The starting design was a 93-residue helical minibinder set against Acb1, a viral anti-CBASS protein.

Target sequence: MAGKGFACLTLDIEQAKEIHKIFKIAGIECLTPTKFHVTVMQDESNPDIDILVNDATYTATITGVERLGKPGGEWEAIVLLLKSPEIENRHKELKNAGFNHKFPDYTCHMSIVYKPKDTDLDLIELVFKLGVLPEELTFGNEYMETST

Starting binder sequence: SADAADPAELKAIKAAFRALLGKMSPPEAIEVFQKLLSALRKKIKDVDKMMKKTDSDQDKKDMKDILKYLLKLYKLALEVLLEFLDKEEEEDQ

Folding the sequences together gives this model.
């Protein structure tokens, strides 16, 4: 089965370990540090996205917490919403190159937990509002993913 | 409630948390402090609910001060546990 055409950025491993530890202590069964990422482009019409990846780094700030997906659904997630002009520019570059993002709008976000417990949203919101998460996140190691 | 954010009180609580942690293994520390964090979270939610139900401006101000104090305690407990666990990882070489 051909992949789904994902272009992604990986969270800095030291920040990923820090975020993972914070949420684990708070009682969240979150993703392992190496799985924290941001999708820059998801183009299912180009399952073999062939972009010139680079070693650039991008910065983002956390702007909120949101539930994505239908409650109880297979890919229900709680995410950190992000703001990053640099990542948004990369997304626009791919759109201008002819790739078609699956969704009409691009919302930069990073999943923290899939199939969350009923209390996870409020708890992740609390941790964010306490200001204990890194103020600025660094993403890099751009890669292409053909399936998830 | 002018003392809800007393820096001297928070420093004393921080020292007490550190002293307690010094008597624990990492698994014990996680278990004990997760229960503390859970209890604080419940109190934070309860105060937030009571604040939304009251019509008194003074009662809302008092509850807001209590809420601020509880949030600082939650943050303090979390940070002290993280500090402890980080030190244990470095010393485990």

The binder met the target with its second and third helices. From helix 2, Gln34 hydrogen-bonded to the backbone of target Lys24 and Ile25, while Arg41 reached target Asp122, Leu123 and Leu126. Along helix 3, Tyr74, Lys75, Leu78, Glu79, Leu81, Leu82 and Leu85 covered a largely hydrophobic surface that included target Ile22, Ile25, Leu126, Leu130 and Val132. Binder Asp86 and Glu89 formed salt bridges with target Lys21. All structures and binding outcomes described here were computed, not measured.

The first design changed binder Lys75, which hydrogen-bonded to the backbone of target Leu130 and lay against Val132, to methionine. The K75M variant showed poorer predicted binding than the starting design, and it could not be placed reliably on the target. Methionine keeps a long, flexible chain but lacks the charged amine, so the backbone hydrogen bond was a plausible casualty.

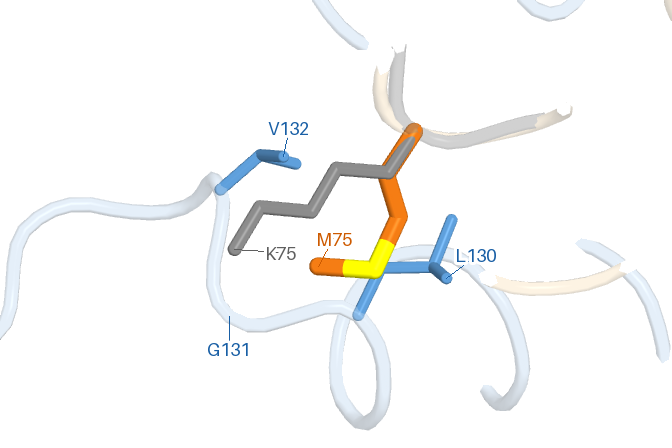
K75M laid onto the earlier pose near target Leu130, Gly131 and Val132, with the old side chain gray, the new one orange and target residues blue. The close-ups each come from a single predicted structure, whose polar contacts are dashed; the text goes by what most predictions agree on, which may be fewer bonds.

K75Q put glutamine in place of the same lysine beside target Leu130 and Val132. Applied to this binder, it was predicted to be detrimental, again with an uncertain pose. Glutamine can donate hydrogen bonds, so polarity alone seemed insufficient; lysine's reach or charge may have mattered.

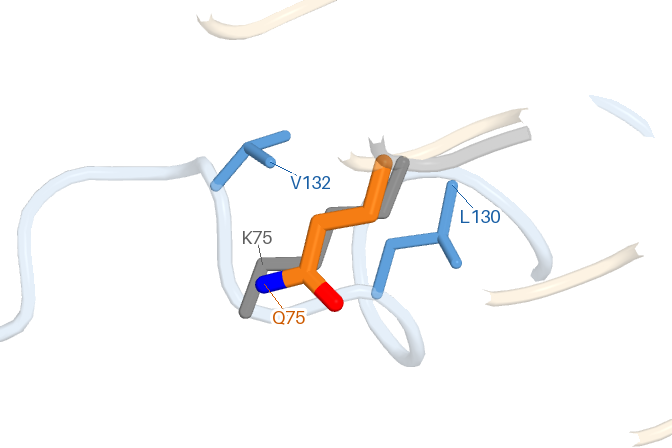
K75Q beside target Leu130 and Val132.

E89P replaced a helix 3 glutamate that was salt-bridged to target Lys21. With this change included, the binder was expected to underperform the starting design. No dependable pose emerged. Proline removes the negative charge and also disrupts helical hydrogen bonding, and either could have been responsible.

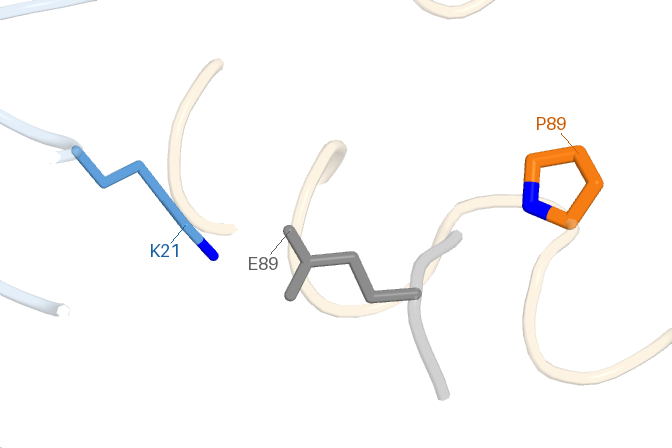
E89P laid onto the earlier pose near target Lys21.

L71F enlarged a helix 3 leucine that only grazed target Leu126 and Leu130. Scoring it suggested poorer binding, and the binder's placement was unresolved. A light contact need not mean spare room, and the rigid ring may have been hard to accommodate.

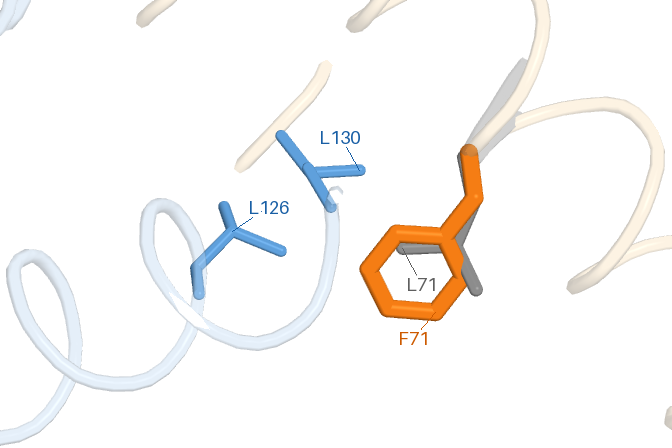
L71F laid onto the earlier pose near target Leu126 and Leu130.

Binder Tyr74, which rested against target Leu126 and Leu130, became tryptophan in the next design. The Y74W variant showed weaker modelled binding and no trustworthy pose. The residue was still aromatic, so the size or shape of the double ring was a possible cause.

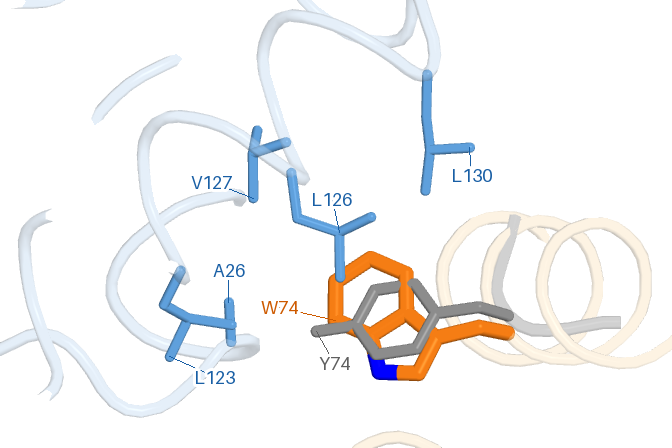
Y74W with target Ala26, Leu123, Leu126, Val127 and Leu130.

L81Y altered one of the helix 3 leucines gathered around target Ile25. In this binder it was predicted to harm binding, and the complex could not be modelled with confidence. Tyrosine brings bulk and a hydroxyl, perhaps an awkward match for a small nonpolar contact.

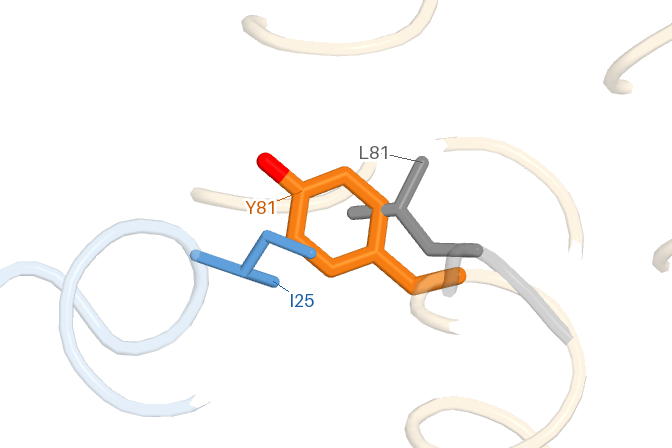
L81Y laid onto the earlier pose near target Ile25.

L82F changed the neighbouring leucine, which touched target Lys21, Ile22 and Ile25. A binder carrying it was expected to fall behind the starting design, and its position on the target was unclear. Phenylalanine is also hydrophobic, which suggested that leucine's smaller, branched shape mattered here.

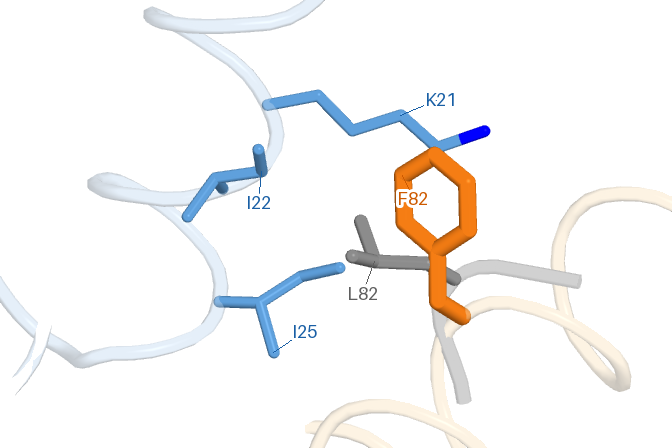
L82F with target Lys21, Ile22 and Ile25.

L37F placed a ring on helix 2, where the leucine had just brushed target Ile25. Evaluation pointed to poorer predicted binding, without a settled pose. Crowding was possible, although there were no reliable contacts to confirm it.

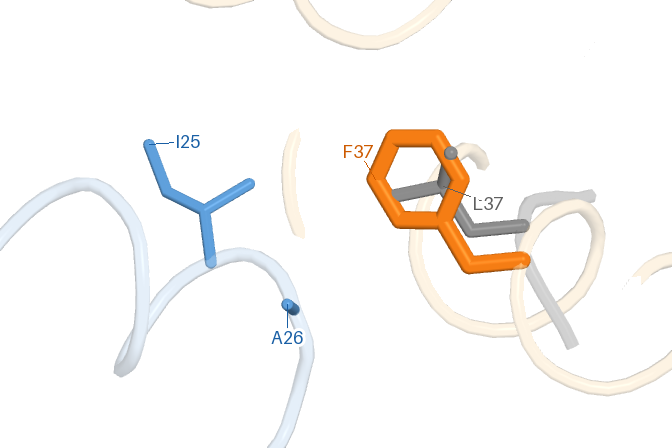
L37F beside target Ile25 and Ala26.

R41Y replaced the helix 2 arginine that hydrogen-bonded to the backbone of target Asp122 and lay along Asp122, Leu123 and Leu126. The variant showed far better predicted binding and became the current lead. Tyr41 kept contact with target Leu123 and Leu126, leaned against Asp120, and hydrogen-bonded to both Asp120 and the Leu123 backbone. Elsewhere, binder Ile44 and Leu71 settled against target Leu126, while binder Gln34 lost its bond to the Ile25 backbone. Tyrosine probably suited this spot because its ring could cover the leucines while its hydroxyl found polar partners at their edge.

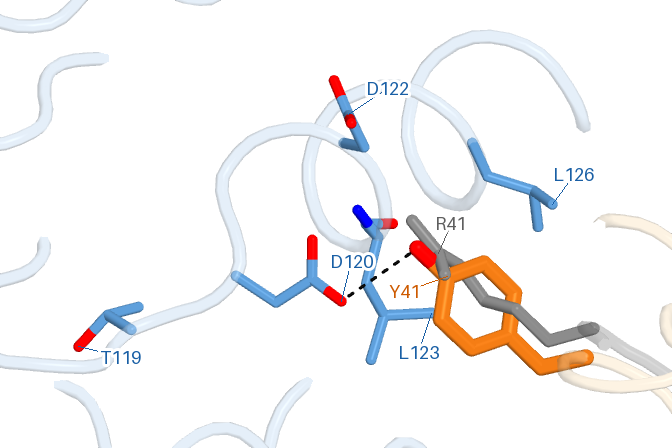
R41Y with target Thr119, Asp120, Asp122, Leu123 and Leu126.

Subsequent designs carried R41Y. Q34E changed the binder glutamine that still hydrogen-bonded to the backbone of target Lys24. Applied to the current lead, it was predicted to be strongly detrimental, leaving no credible pose. Glutamate has nearly the same shape but cannot normally donate a hydrogen bond, so it may have faced a backbone carbonyl with nothing to offer it.

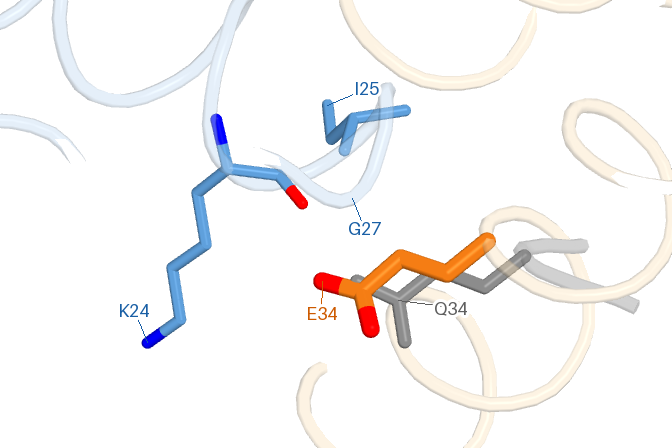
Q34E near target Lys24, Ile25 and Gly27.

K75I returned to the binder lysine, which now touched target Leu130 and Val132 and retained its bond to the Leu130 backbone. With isoleucine there, the binder was expected to fall far short of the current lead, and its placement was unreliable. Taken with methionine and glutamine, this suggested that the site favored a long side chain ending in a charged donor.

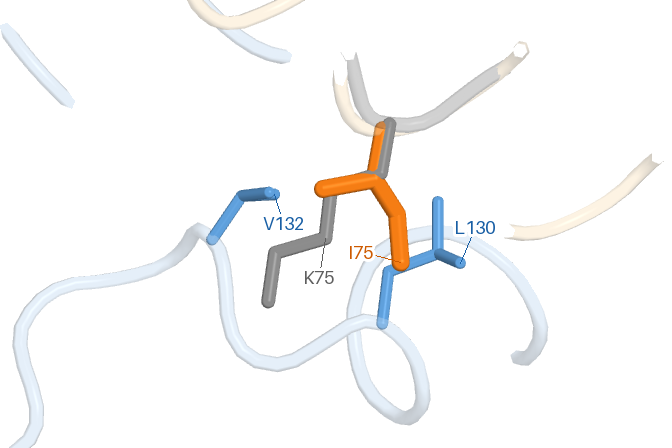
K75I laid onto the earlier pose near target Leu130 and Val132.

Y74W was then tried in the current lead, where Tyr74 still lay against target Leu126 and Leu130. Scoring it suggested much poorer binding. Trp74 kept those contacts and also reached target Ala26, but binder Ile44 lost touch with target Leu126, and binder Glu79 with target Val132. The larger ring seemed to gain its extra contact by unsettling the surrounding interface.

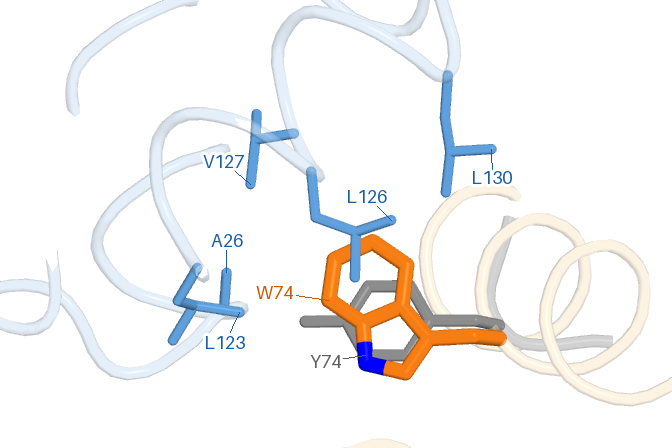
Y74W among target Ala26, Leu123, Leu126, Val127 and Leu130.

Y41M replaced the binder tyrosine that spanned target Asp120, Leu123 and Leu126. This variant showed far weaker predicted binding and could not be positioned with confidence. Methionine is hydrophobic but has neither ring nor hydroxyl. Since arginine had also ranked well below tyrosine, the combination of a rigid nonpolar face and a polar tip was the likely advantage.

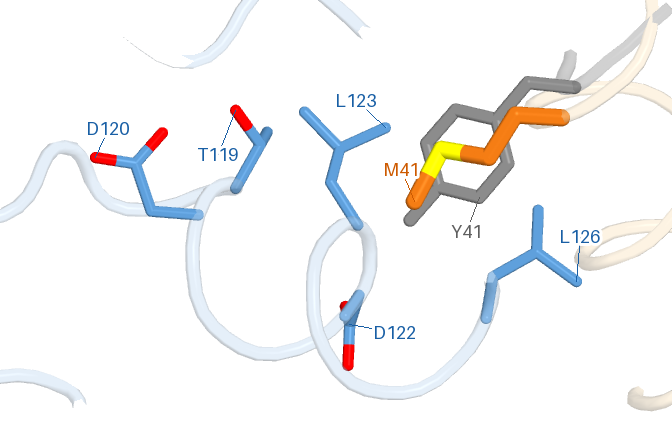
Y41M with target Thr119, Asp120, Asp122, Leu123 and Leu126.

Y74V shortened the binder side chain covering target Leu126 and Leu130. In the current lead, it was predicted to be very damaging to binding. Val74 reached only Leu130, and the contacts of helix 2 shifted. Binder Phe33 met target Ile25, binder Gln34 moved its backbone bond from Lys24 to Ile25, and binder Leu37 traded Ile25 for Ala26. Binder Tyr41 also lost its hydrogen bond to target Asp120. With both larger and smaller residues disfavored, tyrosine appeared to be about the right size to keep the helices seated.

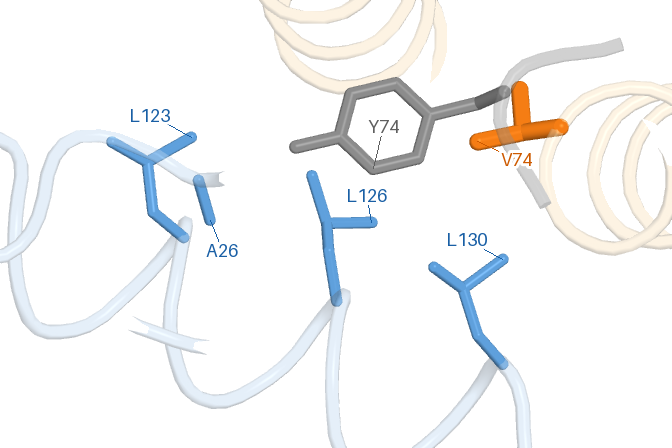
Y74V with target Ala26, Leu123, Leu126 and Leu130.

I44K introduced a charge where the helix 2 isoleucine touched target Leu126. With it included, the binder was expected to underperform the current lead. Lys44 made no lasting contact with the target, despite the acidic residues in that region. Nearby, binder Tyr41 lost its hold on target Asp120 and its bond to the Leu123 backbone, resting on Asp122 instead. The isoleucine may therefore have both covered Leu126 and helped position the tyrosine.

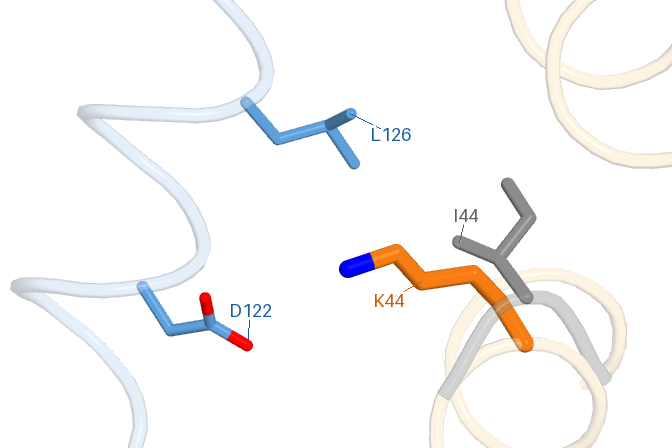
I44K near target Asp122 and Leu126.

L37E changed a binder leucine that, in the current lead, sat against target Ile25. The calculation suggested far poorer binding, with no convincing pose. Burying a carboxylate against a hydrocarbon side chain is costly, a likely reason here. Given the earlier phenylalanine result, this position seemed to need a nonpolar residue of moderate size.

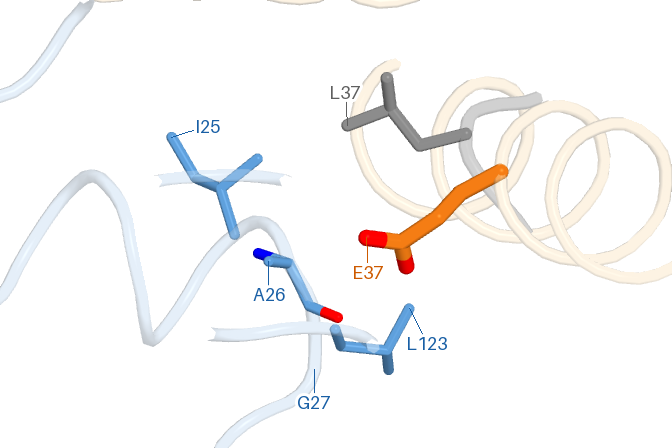
L37E with target Ile25, Ala26, Gly27 and Leu123.

D86T replaced the helix 3 aspartate that was salt-bridged to target Lys21. The variant showed poorer modelled binding than the current lead. Thr86 still hydrogen-bonded to Lys21, but a neutral hydroxyl probably attracted the lysine less strongly. Binder Tyr41 also lost its contacts with target Asp120 and its bond to the Leu123 backbone, a distant effect that the local contacts did not explain.

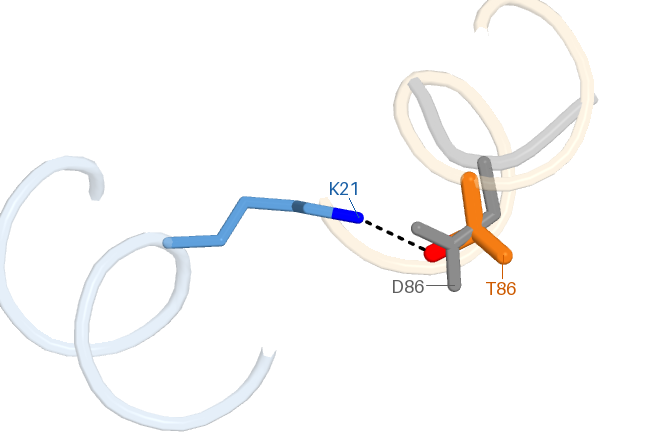
D86T beside target Lys21.

I30L changed a helix 2 isoleucine that had no persistent contact with the target. Applied to the current lead, it was predicted to be beneficial, and it was kept. Leu30 reached target Ile25, joining the binder leucines already around it. Leucine branches one carbon farther from the backbone than isoleucine, which probably put its methyl groups within reach, and it also tends to favor helices.

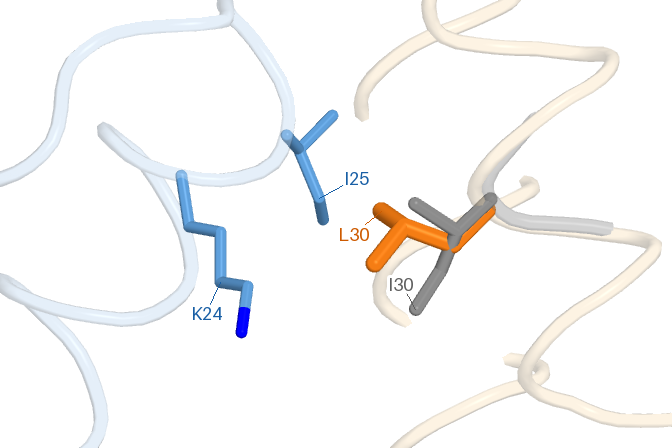
I30L near target Lys24 and Ile25.

The best design overall was I30L/R41Y, which had a confidently modelled interface and far better predicted binding than the starting design.

Final binder sequence: SADAADPAELKAIKAAFRALLGKMSPPEALEVFQKLLSALYKKIKDVDKMMKKTDSDQDKKDMKDILKYLLKLYKLALEVLLEFLDKEEEEDQ

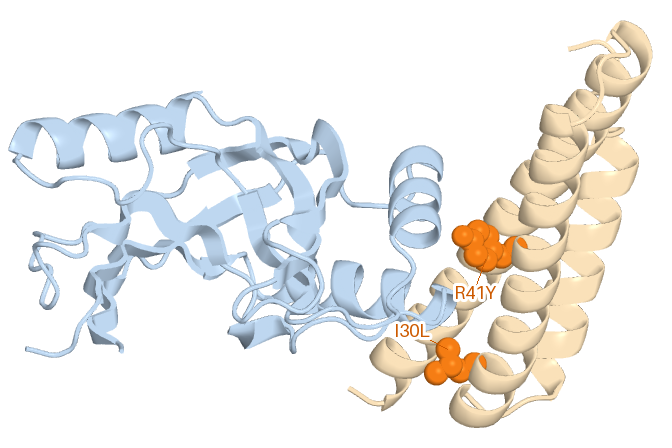
The whole final complex, with the target pale blue, the binder pale orange and the side chains changed by I30L/R41Y as orange spheres.

For this target, the predictions favored a close-fitting hydrophobic interface with specific polar contacts at its edges. Target Ile25 was surrounded by binder leucines at 30, 37, 78, 81, 82 and 85, although 78 and 85 were never varied. Around target Leu123, Leu126 and Leu130, the preferred binder residues were Ile44, Leu71, Tyr74 and especially Tyr41, which combined nonpolar contact with hydrogen bonds to target Asp120 and the Leu123 backbone. At the edges, the models favored binder Gln34 and Lys75 as partners for the target backbone at Lys24 and Leu130, and acidic residues at 86 and 89 facing target Lys21.

The predictions argued against aromatic rings at binder positions 37, 71, 81 and 82, charges at 37 and 44, and either tryptophan or valine at 74. They also disfavored methionine at 41, an acid at 34, uncharged replacements at 75 and 86, and proline at 89. Many of those variants gave no reliable pose, so these preferences were clearer than the structural reasons behind them.